# Designing a minibinder for a Parcubacteria DUF5659 domain-containing protein

The target was a DUF5659 domain-containing protein from the Parcubacteria group.

Target sequence: MAVPTKIKLKDFFKAVQLIAVEKGITANPYKGSRGSAVCFRFFKKNEETPFYLFCYDEDLHSRVIYSDDLKKACKGLGINKKEFEGFVKKMR

Starting binder: SKEEEEKIVKEIIKDIAKLYANHESVRKKVLKDFSFEEFKDFLLKNFGLLLMILKEELEDKEPLKIFVKFVKENPEKFAKELWDELLELIKKKQ

All structures and binding outcomes here were predicted by computer, and none came from an experiment.

## Step 1: Y20F/K45E/E56W/E57D

With Y20F/K45E/E56W/E57D, the binder scored far below the starting design, which remained the current lead. In its first helix, F20 still touched target Q17 and L18 but lacked the hydroxyl for tyrosine's hydrogen bond to Q17. In its third helix, W56 kept glutamate's contacts with target L9, K10 and F13 but lost the salt bridge to R63. The shorter D57 still paired with target K14 but no longer lay against K10, while E45 only grazed the target. No single change could be blamed.

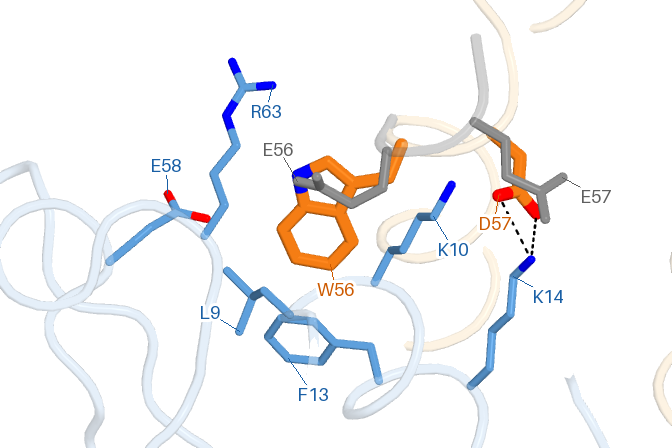
E56W and E57D near target L9, K10, F13, K14, E58 and R63, with old side chains gray, new ones orange and target residues blue. Here and below, any dashes link polar atoms that lie close in one sampled model; the text counts only contacts that most of the models share.

## Step 2: E57L

E57L alone made binding much less likely, by the model. Binder E57 had rested against target K10 and K14, forming a salt bridge with K14. Leucine touched only K14 and had no charge to offer, suggesting that these lysines favored a long, acidic partner.

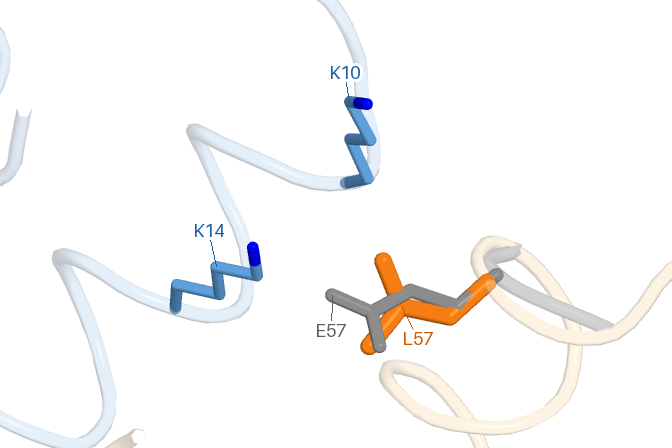
E57L beside target K10 and K14.

## Step 3: E56I

The E56I variant fell far below the current lead in score. Isoleucine preserved the contacts with target L9, K10 and F13 and removed a negative charge from the vicinity of target E58. Those features apparently could not make up for losing the salt bridge to target R63.

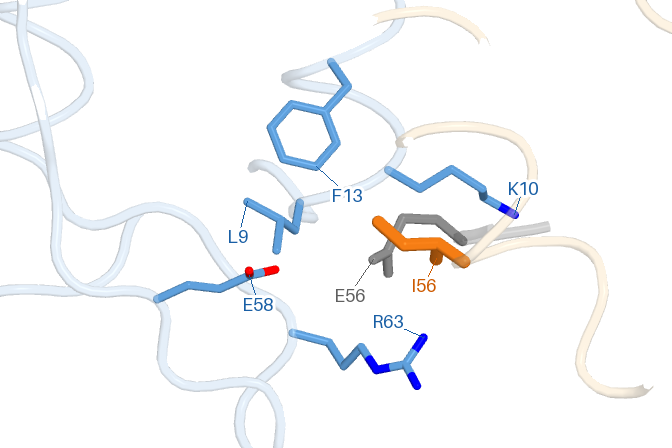
E56I with target L9, K10, F13, E58 and R63.

## Step 4: Y20M

Y20M also scored far below the current lead. The model could not place this binder reliably, so its new contacts were unknown. Methionine lacked both the ring that had lain against target Q17 and L18 and the hydroxyl that had bonded to Q17, and either might have mattered.

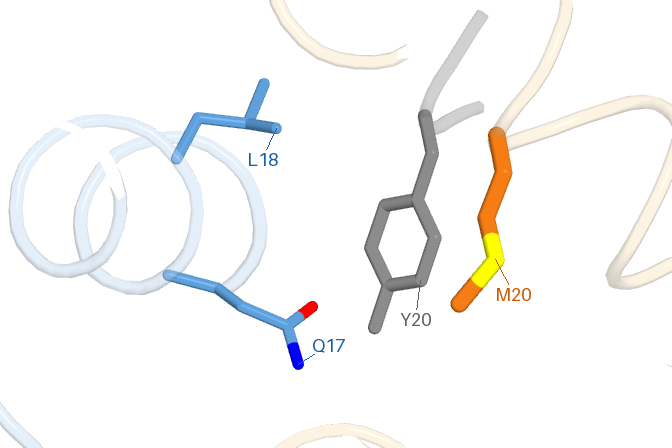
Y20M next to target Q17 and L18.

## Step 5: E56Q

By the model, E56Q was less likely to bind, though the drop was smaller than with isoleucine. Glutamine still touched target K10 and F13, but the L9 contact and R63 salt bridge were gone. Since glutamine is nearly glutamate's shape, this pointed to the charge itself, with length and polarity perhaps softening the loss.

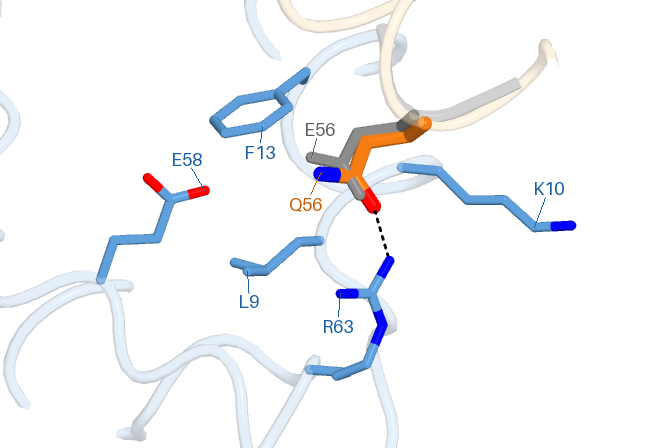
E56Q among target L9, K10, F13, E58 and R63.

## Step 6: E56A

E56A put the score far below that of the current lead. Alanine reached only target K10, giving up L9, F13 and the pairing with R63. Losing reach as well as charge plausibly explained why it fared worse than glutamine.

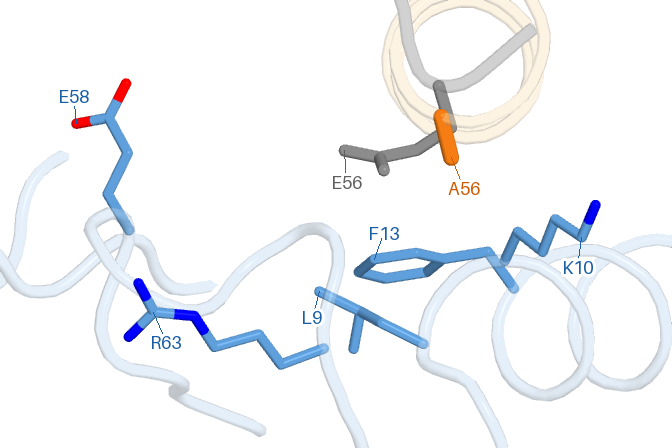
E56A and target L9, K10, F13, E58 and R63.

## Step 7: H23E/L50M/M52A/E57R

The combination H23E/L50M/M52A/E57R was much less likely to bind, by the model, which found no dependable placement for it. Binder H23, in a loop, had touched the nonpolar target residues L18, F87 and M91, an unpromising setting for glutamate. Binder M52 had covered target F13 and P29, whereas L50 had only brushed Q17. E57R put a positive charge where the binder had faced target lysines. Several causes were possible, and none was isolated.

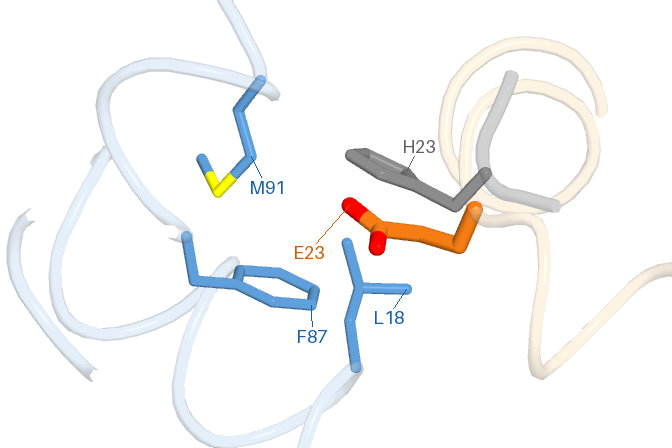
H23E near target L18, F87 and M91, with the variant overlaid on the earlier design's pose.

## Step 8: E57M

E57M scored below the current lead, though less severely than E57L. Flexible, unbranched methionine kept contact with both target K10 and K14 but could not form the salt bridge. Together, the two variants suggested that reach and charge each contributed.

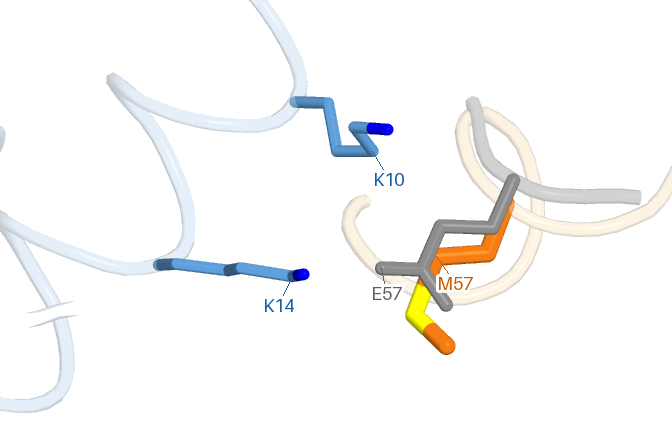
E57M alongside target K10 and K14.

## Step 9: F42Y/L50K/E56S/E57L

For F42Y/L50K/E56S/E57L, the score was far below the current lead's, and the binding arrangement was uncertain. F42Y added a hydroxyl to a ring that had touched target V21, and L50K put a charge at the interface's edge. The other changes removed the acids that had paired with target R63 and K14. E57L had already been costly alone, so little could be concluded about its companions.

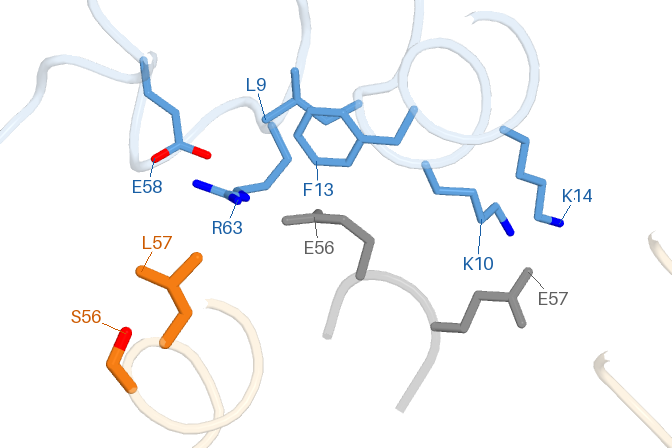
E56S and E57L near target L9, K10, F13, K14, E58 and R63, with the variant superimposed on the earlier design's pose.

## Step 10: G48V

G48V lowered the predicted likelihood of binding. The glycine, in the binder's third helix, had only skimmed target P29, whereas valine made contact with P29 and F40. However, binder L49 and M52 lost P29, and E56 lost target F13. Despite some new contacts elsewhere, including binder H23 with target K90, the added bulk seemed to disturb the seating of this helix.

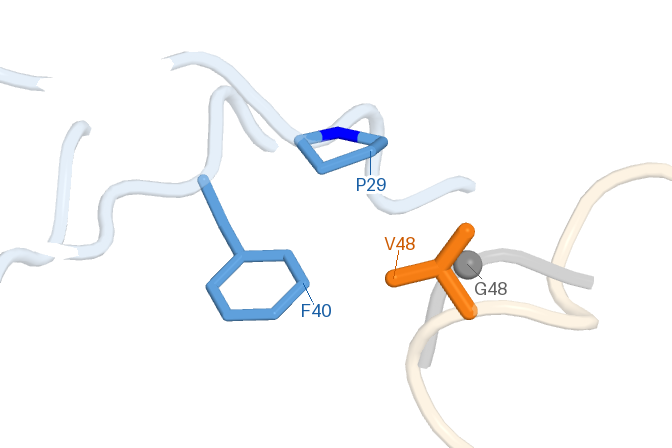
G48V with target P29 and F40.

## Step 11: Y20R/K29I/E56L/E57D

Y20R/K29I/E56L/E57D scored far below the current lead, with no trustworthy complex to inspect. The changes removed the tyrosine that had bonded to target Q17, replaced a second-helix lysine beside target V21, neutralized the partner of target R63 and shortened the partner of K14. Their separate effects were unknown.

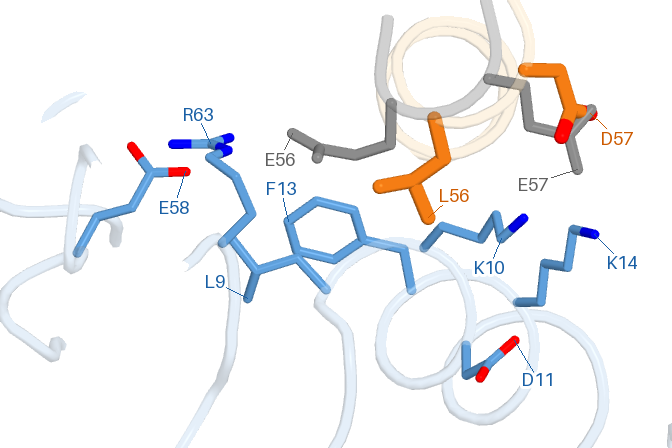
E56L and E57D near target L9, K10, D11, F13, K14, E58 and R63, with the variant placed in the earlier design's pose.

## Step 12: Y20S

The model rated Y20S much less likely to bind and could not settle on how it docked. Serine retained a hydroxyl, but on a side chain probably too short to reproduce tyrosine's contacts with target Q17 and L18. Neither a small polar residue nor the earlier nonpolar methionine had been an adequate substitute.

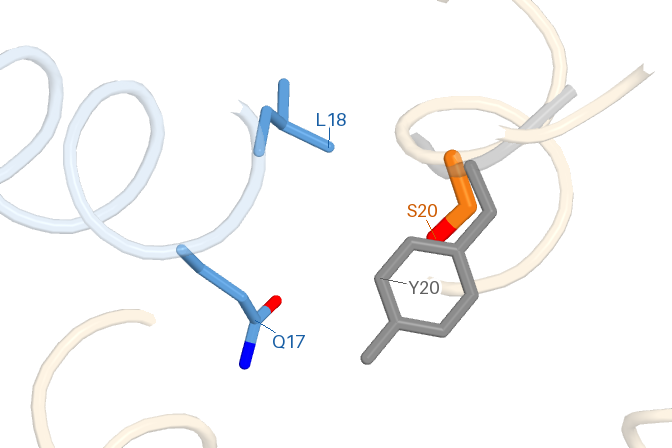
Y20S by target Q17 and L18, with the variant overlaid on the earlier design's pose.

## Step 13: S25H

S25H scored about level with the current lead and was not kept. The serine, in the binder's second helix, had touched target E22. Histidine retained that contact, reached target F87 and hydrogen-bonded to the backbone of L18. The contacts did not explain why these additions brought no gain.

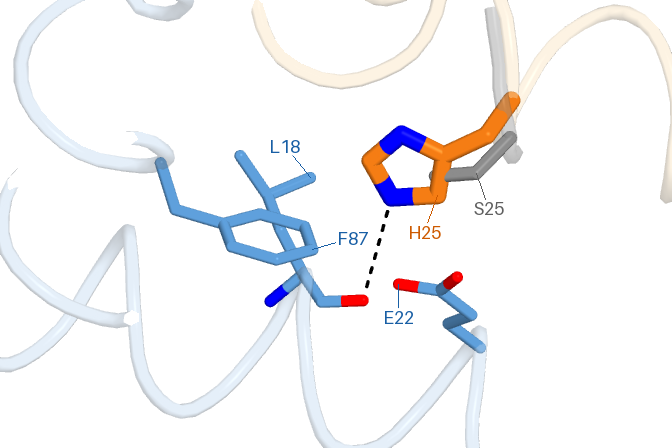
S25H with target L18, E22 and F87.

## Step 14: F34Y

F34Y scored above the starting design and became the current lead. The phenylalanine, in a binder loop, had made no consistent contact with the target. Tyrosine touched target V21 and K45 and hydrogen-bonded to the V21 backbone. Elsewhere, binder Y20 gained contact with target V21, binder F42 with target T26, and binder D33 formed a backbone hydrogen bond with target K45. The added hydroxyl may have helped draw this edge of the binder into the interface.

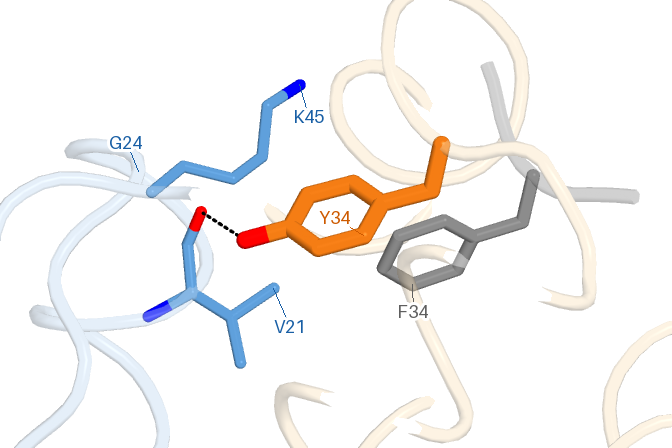
F34Y beside target V21, G24 and K45.

## Step 15: I16L/F42L/K80R/L87M

I16L/F42L/K80R/L87M was more likely to bind than the current lead, by the model, and took its place. Only binder position 42, in the third helix, consistently touched the target, and leucine met V21 and T26 just as phenylalanine had. Position 16 in the first helix and positions 80 and 87 in the fifth made no lasting target contact before or after.

Binder E38 gained contact with target N46, and binder K45 hydrogen-bonded to the target's E47 backbone. Meanwhile, binder Y34 lost its contact and bond with target V21, and binder N46 lost a bond to the target's A27 backbone. A subtle repacking was possible, but the contacts offered no clear explanation, and no individual change could be credited.

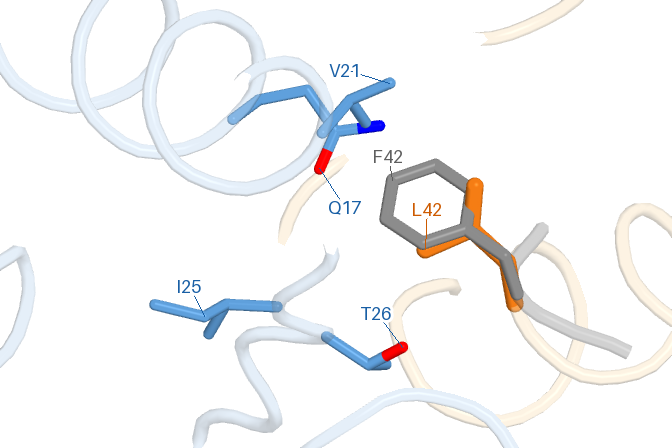
F42L among target Q17, V21, I25 and T26.

## Step 16: Y20N/Y34G/K45M/E57V

With Y20N/Y34G/K45M/E57V, the score dropped far below the new lead's. Binder N20 lost tyrosine's hold on target Q17 and V21, and G34 no longer reached target K45. Binder M45 still touched target T26, but the hydrogen bonds with N28 and E47 disappeared. V57 kept target K10 while losing K14 and its salt bridge. The losses were spread too widely to assign to one change.

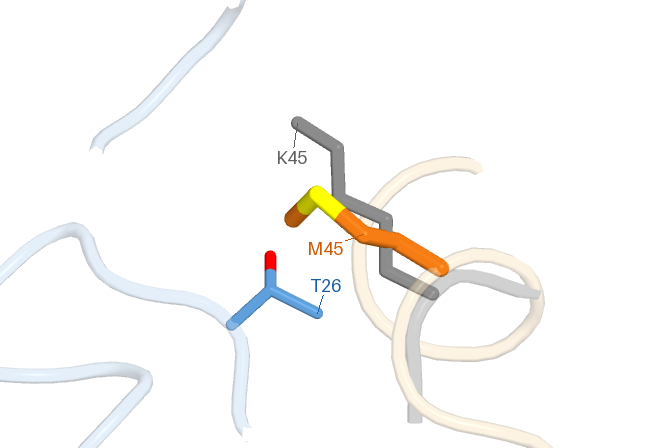
Binder K45M next to target T26, with the old binder laid onto the new pose.

## Step 17: E56G

E56G left the binder much less likely to bind, by the model. Glycine only grazed target K10, losing F13 and the R63 salt bridge, and may also have weakened the helix. Binder Y34 regained its hydrogen bond to the target's V21 backbone, but other contacts slipped, including binder S25 with target E22. The result again supported glutamate at position 56.

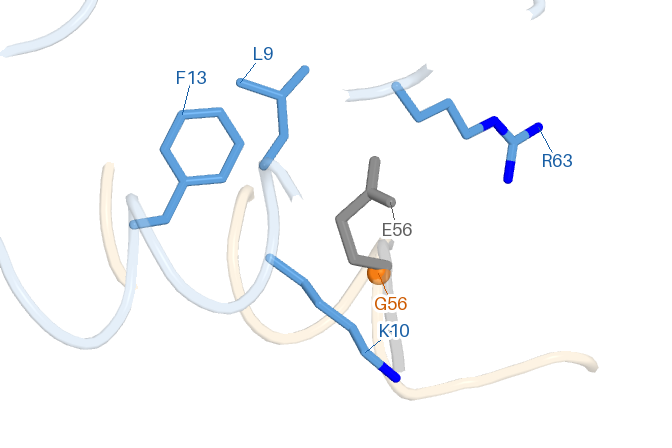
E56G with target L9, K10, F13 and R63.

## Step 18: L19I

L19I scored below the current lead and was not kept. Both residues, in the binder's first helix, touched target K14 and L18, so the local contacts did not explain the drop. Branching nearer the backbone may have shifted the fit: binder E38 lost target N46, and binder K45 and N46 lost hydrogen bonds to target E47 and Q17, respectively. New contacts with target A27 and V38 apparently did not compensate.

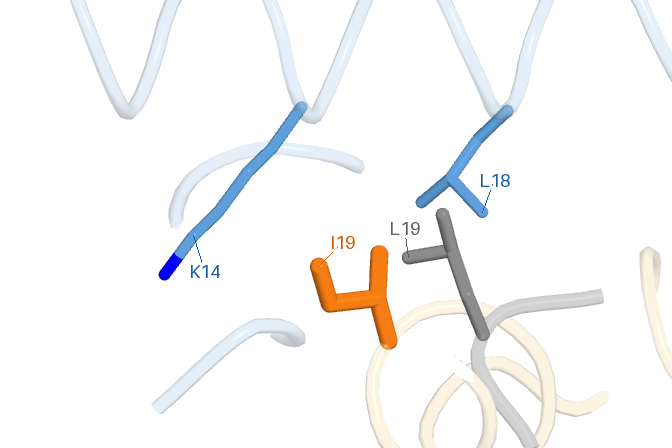
L19I against target K14 and L18.

## The final design

The best design came from step 15 and carried I16L/F34Y/F42L/K80R/L87M. It scored far above the starting binder, and its interface was predicted with confidence.

Final binder: SKEEEEKIVKEIIKDLAKLYANHESVRKKVLKDYSFEEFKDLLLKNFGLLLMILKEELEDKEPLKIFVKFVKENPEKFARELWDELMELIKKKQ

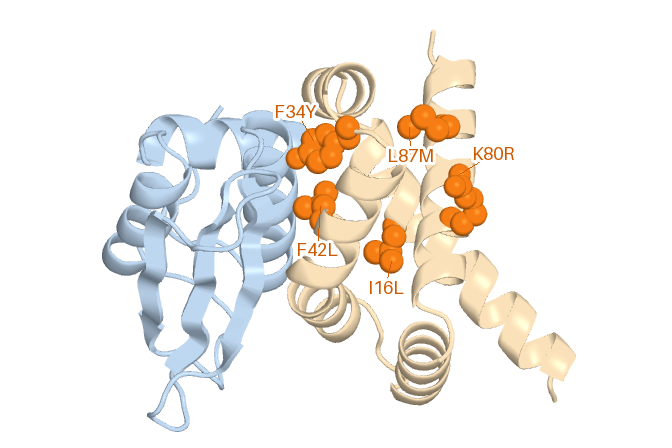
The whole final complex, with the target pale blue, the binder pale orange and side chains that differ from the start as orange spheres.

## What this target wanted from a binder

The predictions favored glutamate at binder positions 56 and 57, pairing with target R63 and K14 while lying against K10. They also favored tyrosine at 20, with its ring against target Q17 and V21 and a hydrogen bond to Q17. Every single change at these positions lowered the score.

Nonpolar side chains supplied much of the remaining modelled interface. Binder L49, M52 and I53 gathered around target F13, with L49 also reaching P29 and F40, although their individual importance was not tested. Binder L19, H23 and V26 covered target L18, and L42 met V21 and T26. At the edge, tyrosine was preferred over phenylalanine at binder position 34, beside target K45, while position 25 tolerated serine or histidine.

The predictions argued against neutralizing either glutamate, replacing Y20, enlarging G48 to valine or swapping L19 for isoleucine. Extra contacts alone did not ensure better predicted binding, and both accepted steps left the tyrosine at 20 and the two glutamates in place.